The surface we are looking at, on the protein Bbp31, is built mostly from helices, with a few loop residues alongside. It offers a mix of aromatic, aliphatic and acidic side chains, and a minibinder of 66 residues lies across it. Every structure and outcome here reflects a computed view of that interface, and none is a laboratory measurement.

Here is the target: MEKAMPATTPTIPAAYTQRPDELVCALIRAGWSQEQIADATDVSQPTICRIYSGRHKDPRYSVVEKLRHLVLNLDDFQQVTR

And here is the starting binder: PSDAELLREAREMAKRKLREQGGSMSQATINDIIWLVIISEVAYQKGDRERMLRLIRELIDFLEAN

This is the structural model for those sequences.
Amino acid sequence: MEKAMPATTPTIPAAYTQRPDELVCALIRAGWSQEQIADATDVSQPTICRIYSGRHKDPRYSVVEKLRHLVLNLDDFQQVTR
Amino acid sequence: PSDAELLREAREMAKRKLREQGGSMSQATINDIIWLVIISEVAYQKGDRERMLRLIRELIDFLEAN
Repeated sequence: MEKAMPATTPTIPAAYTQRPDELVCALIRAGWSQEQIADATDVSQPTICRIYSGRHKDPRYSVVEKLRHLVLNLDDFQQVTR
Repeated sequence: PSDAELLREAREMAKRKLREQGGSMSQATINDIIWLVIISEVAYQKGDRERMLRLIRELIDFLEAN
């Protein structure tokens, strides 16, 4: 819908544009282990490892959506603290 | 007992704790609280009720200890 947005607003989470490896990276930086991410997304830990390393460039859409949802959920909590 | 209400209450408790004390908490403590909320909700969505209840209890105990 919004093609010509005035400069990216701070209210649009980066998770919308992040690649799958970047979503995993954000969760790792927040302190989550690959095993925790795998548990929360219902995939194997080796699958998370391949996404994080960039060896899995085209993961299933459902997996990417779960990763994105986790990142957005994390942002929601961090808004509460600041 | 409604599982959905338990999850909603647990999430509200966690958010209140973070709002009131989050500025004085370590990042590790904040991460543990967030993890317990999210994974209990995931367990609920997967139908793993025993795991969900265990995670909610662990979350409540963690919140009370801090």

The binder's first helix lies against the target from Asn73 to Thr81. Its second spans that stretch and another from Ala30 to Asp42, and its third reaches target Asp39. We compare each mutant with the reference, meaning the best design so far, which is initially the starting binder.

We begin with V42W. Binder Val42, in the second helix, only grazes target Ala40. Judged against the reference, this mutant's predicted hold is looser. The tryptophan cannot be placed with confidence, so we can only suspect that it is too bulky for the site. Valine stays.

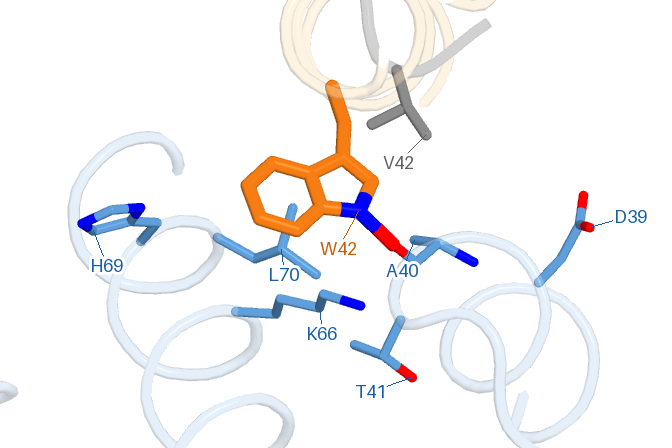
V42W, with the old side chain in gray, the new one in orange, and target Asp39, Ala40, Thr41, Lys66, His69 and Leu70 in blue. Each close-up shows one of several predicted models, with close polar atoms joined by dashes; the text counts only contacts that most of the models share.

In the first helix, K15L replaces a lysine that forms a salt bridge with target Asp76 and rests against Phe77 and Val80. Our calculations indicate that the mutation is roughly neutral toward complex formation. Leucine keeps the nonpolar contacts and gives up the salt bridge, which suggests that this charge pair is dispensable. We keep Lys15.

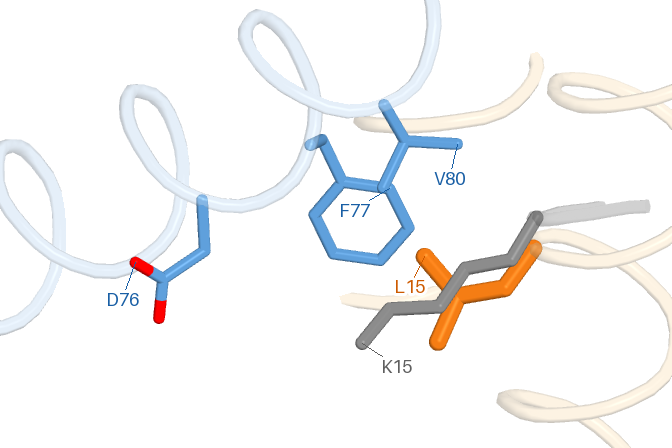
K15L beside target Asp76, Phe77 and Val80.

G22S takes us into the loop after that helix, where binder Gly22 makes no lasting contact with the target. The prediction flags this mutant as probably tighter than the reference. The serine reaches target Thr81, so it may extend the interface, and it may also restrain a loop that glycine leaves flexible. G22S is carried forward in the new reference.

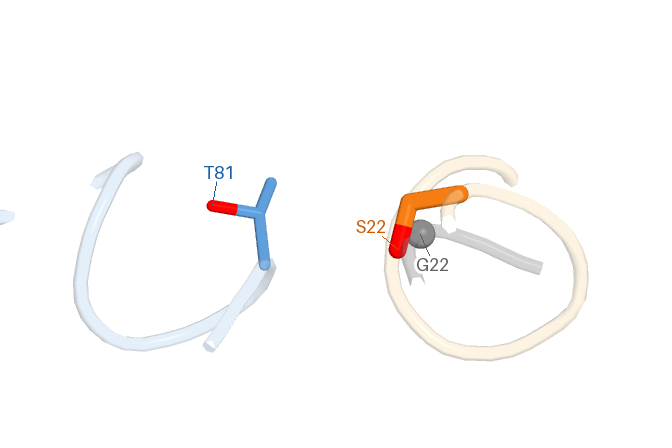
G22S beside target Thr81.

Now consider Q45D, in the second helix, where binder Gln45 just brushes target His69. With Q45D applied, binding is expected to be maintained. The shorter aspartate finds no steady partner, and apparently there is little to lose here. The reference is unchanged.

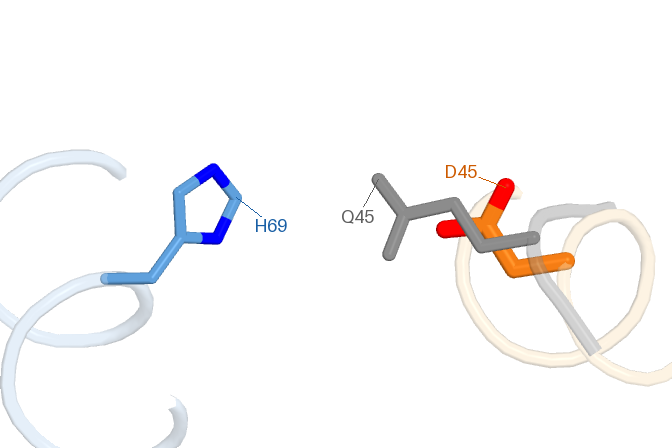
Q45D near target His69.

I38S puts a small polar residue in the middle of the second helix, where binder Ile38 lies against target Trp32 and Asn73. The modelled grip neither tightens nor loosens. Serine hydrogen-bonds to Asn73, while binder Ala14 meets target Phe77 and binder Glu41 gains a hydrogen bond to target His69. These gains may offset the lost contact with Trp32. Isoleucine stays.

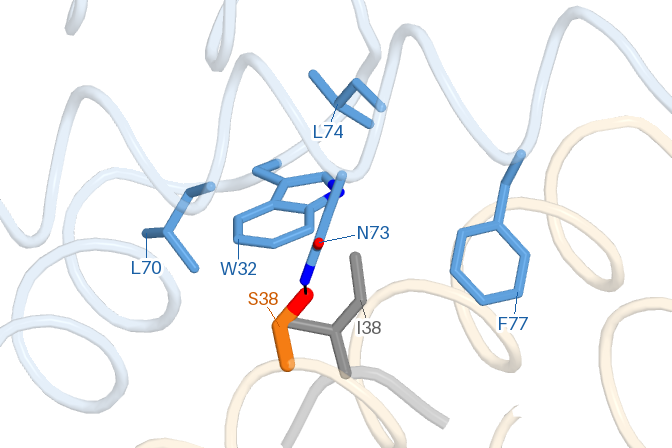
I38S among target Trp32, Leu70, Asn73, Leu74 and Phe77.

I38L changes the branching of that same side chain next to target Trp32 and Asn73. Set against the reference, its computed hold is neither firmer nor looser. Leucine touches the same partners. Taken with the serine result, this suggests a position that accepts quite different side chains, and we keep Ile38.

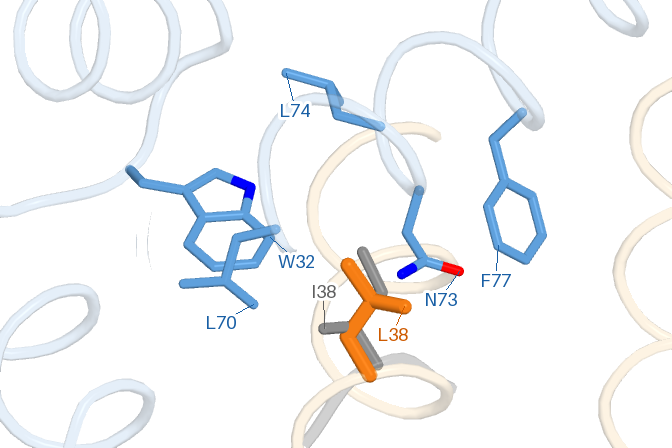
I38L among target Trp32, Leu70, Asn73, Leu74 and Phe77.

One helical turn back is W35Y. In the reference, binder Trp35 leans on target Trp32 and Gln36. Our calculations indicate that this mutation strongly favors complex formation. Tyrosine keeps those neighbors, and farther along the helix, binder Lys46 gains a hydrogen bond to the backbone of target Asp39. Perhaps the smaller ring lets the helix settle better, though the contacts alone do not explain so large an effect. W35Y joins G22S in the reference.

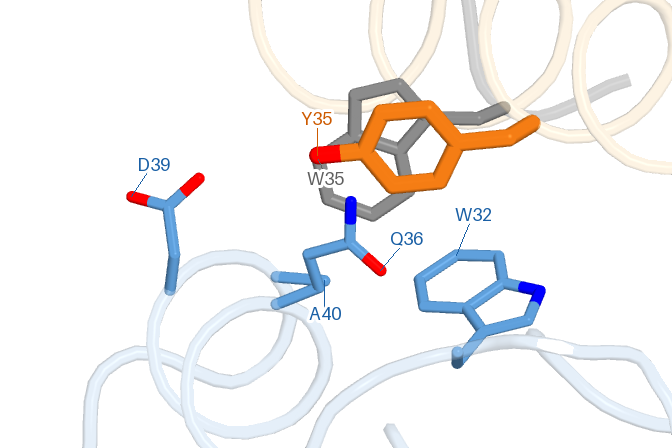
W35Y with target Trp32, Gln36, Asp39 and Ala40.

R51Y moves us to the third helix, where binder Arg51 forms a salt bridge with target Asp39. This mutant is flagged in the prediction as probably far looser than the reference. Tyr51 has no stable contact with the target, and binder Lys46 loses its hydrogen bond to the Asp39 backbone. Other contacts shuffle: binder Tyr35 hydrogen-bonds to Asp39, binder Ile34 meets target Leu74, and binder Ile38 trades Leu74 for Leu70. The likely cost is the missing positive charge, which a neutral ring cannot supply. Arg51 stays.

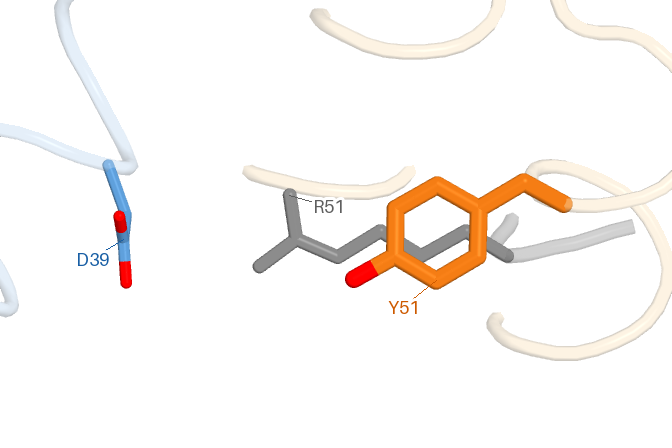
R51Y near target Asp39.

Back in the second helix, V37A trims binder Val37, which sits against target Phe77. With V37A in place, predicted binding is enhanced. Alanine still touches the ring, and binder Ile38 now reaches it too, while binder Leu18 loses touch with it. A smaller side chain may let Phe77 nestle closer to this helix, and alanine also suits helices better than valine does. The reference now carries G22S, W35Y and V37A.

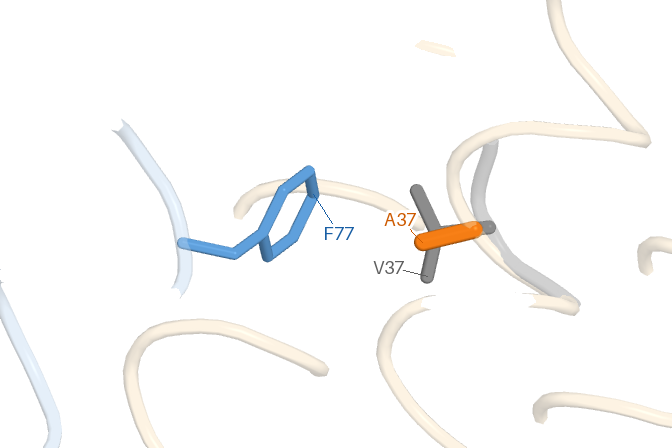
V37A beside target Phe77.

R19A shortens binder Arg19, a first-helix residue resting on target Val80. The predicted grip is essentially unchanged. Alanine scarcely reaches Val80, so the arginine's contact there probably contributes little. The mutation is not carried forward.

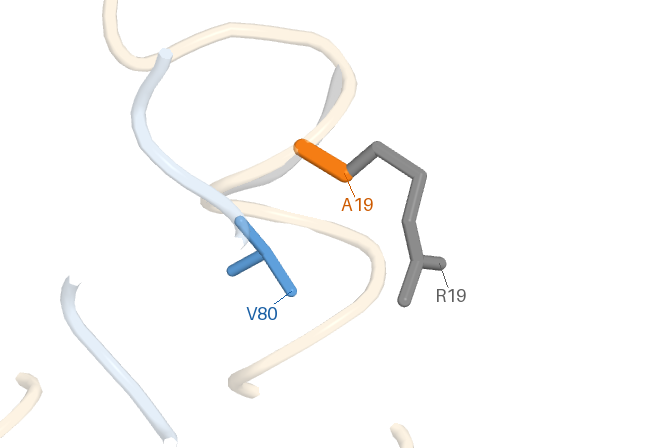
R19A beside target Val80.

I39K brings a charge to the second helix, where binder Ile39 contacts target Ala40. Compared with the reference, the modelled hold is looser. Yet the lysine lies along target Trp32 and forms a salt bridge with target Asp39, and binder Tyr35 gains a hydrogen bond to target Gln36. Those contacts do not explain the result. One possibility is that partly shielding a charge from water costs more than the salt bridge returns. We keep isoleucine.

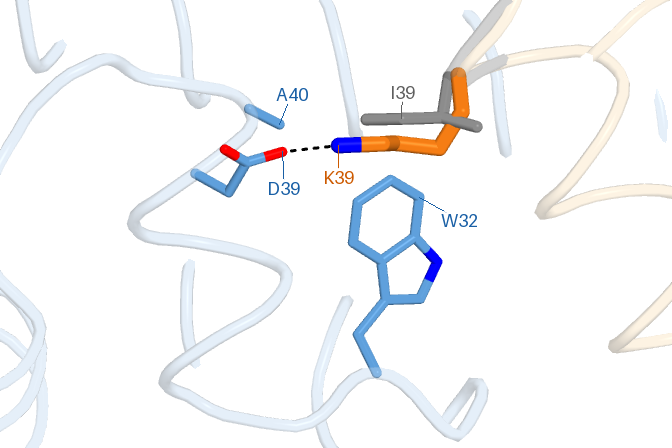
I39K with target Trp32, Asp39 and Ala40.

I39M replaces the same isoleucine, next to target Ala40, with a flexible, uncharged side chain. The calculations show no real effect on complex formation. Methionine keeps Ala40 and adds target Trp32. Since a long side chain evidently fits, lysine's trouble more likely comes from its charge or from losing Ala40. The reference stands.

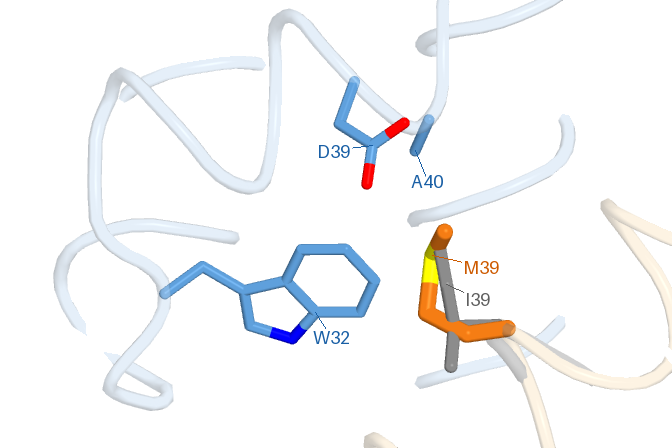
I39M with target Trp32, Asp39 and Ala40.

Q45D now appears on the current reference, where binder Gln45 still only skims target His69. With this mutation applied, computed binding is again maintained. Aspartate makes the same glancing contact, and binder Glu41 gains a hydrogen bond to His69, which seems to add little. Gln45 stays.

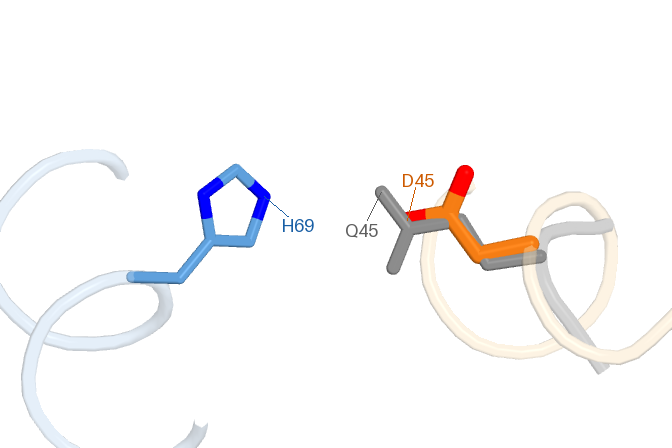
Q45D shown with target His69.

I34M alters another second-helix residue, binder Ile34, which lies against target Phe77. The expected grip is no tighter and no looser. Methionine keeps Phe77 and extends to target Gln78, and the bond from binder Glu41 to target His69 appears here too. Either nonpolar side chain seems to cover the ring adequately, and we retain isoleucine.

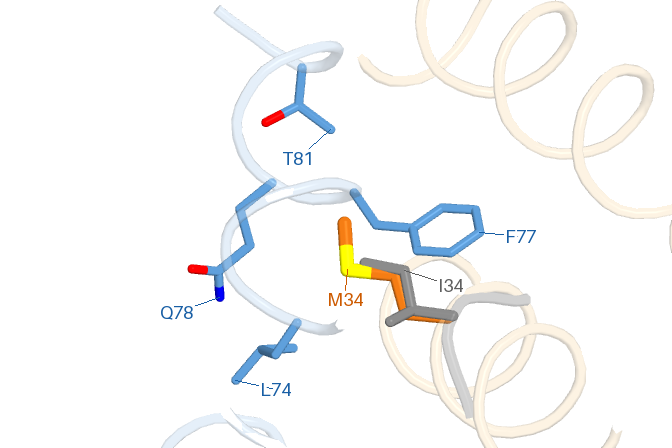
I34M among target Leu74, Phe77, Gln78 and Thr81.

R11N returns us to the first helix. Binder Arg11 hydrogen-bonds to target Asn73, forms a salt bridge with Asp76 and leans on Phe77. Judged against the reference, the mutant's predicted hold is about the same. Asparagine keeps only the Phe77 contact, while binder Ile34 picks up target Leu74. The arginine's polar links may be worth little because water competes for them. The reference does not change.

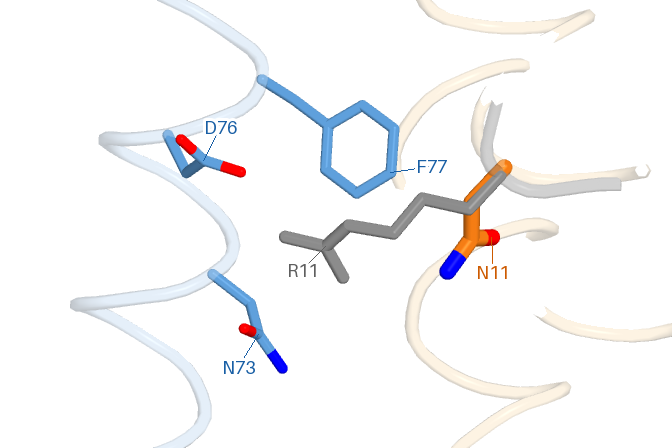
R11N with target Asn73, Asp76 and Phe77.

R11K preserves the positive charge where that arginine meets target Asn73, Asp76 and Phe77. By our calculations, the hold is neither firmer nor looser than that of the reference. Lysine touches Phe77 without making either polar link, and binder Asn31 settles against target Ala30. Charge alone apparently does not secure the salt bridge, nor does the bridge seem to be missed. Arg11 stays.

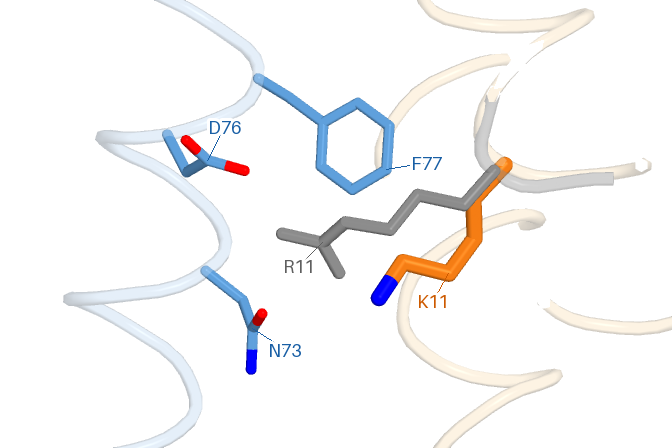
R11K with target Asn73, Asp76 and Phe77.

R11V puts a short nonpolar side chain in place of the same arginine, against target Asn73, Asp76 and Phe77. Our calculations indicate that it is neutral toward complex formation. Valine retains only Phe77. Elsewhere, binder Ile39 shifts from target Ala40 to Trp32, and binder Leu18 lets go of target Val80. Every residue tried at position 11 touches Phe77, which may be all that is needed there. This mutation is not kept.

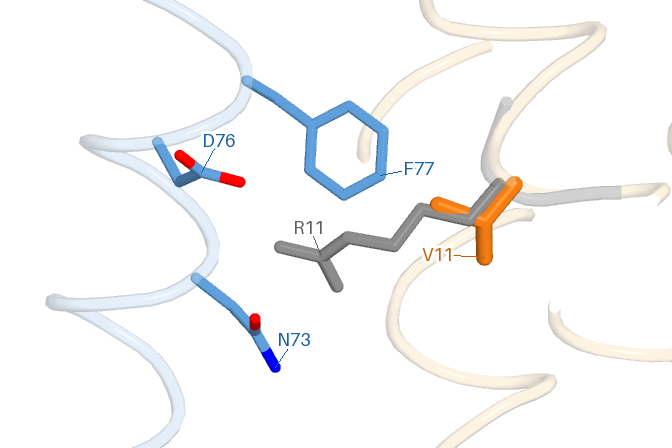
R11V with target Asn73, Asp76 and Phe77.

The best design of the series therefore carries G22S, W35Y and V37A. It ranks far above the start in predicted binding, and its interface is modelled with confidence.

Here is its sequence: PSDAELLREAREMAKRKLREQSGSMSQATINDIIYLAIISEVAYQKGDRERMLRLIRELIDFLEAN

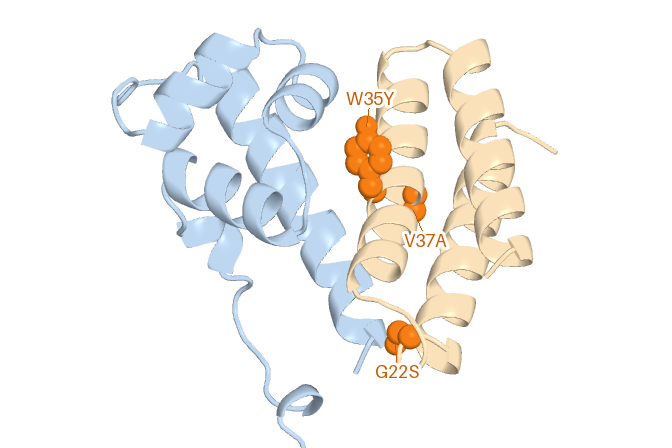
The whole final complex, with the target in pale blue, the binder in pale orange, and the side chains changed by G22S, W35Y and V37A as orange spheres.

So what does this target want from a binder? The predictions favor a second helix that spans target Trp32 and Phe77 without excess bulk: tyrosine over tryptophan at binder position 35, and alanine over valine at 37. They also favor serine over glycine at loop position 22, within reach of target Thr81. Near target Asp39, they strongly prefer binder Arg51 to tyrosine. Binder Lys46 pairs with target Asp39 and Asp42 as well, although no mutant tests its contribution.

There is more freedom at binder positions 11, 15, 19, 34, 38 and 45, where the substitutions tried, each on its own, leave predicted binding about level even when a salt bridge disappears. Position 39 does best with an uncharged side chain such as isoleucine or methionine, and position 42 with the compact valine. What the predictions advise against is tryptophan at 42, lysine at 39, and giving up the arginine at 51 that faces target Asp39.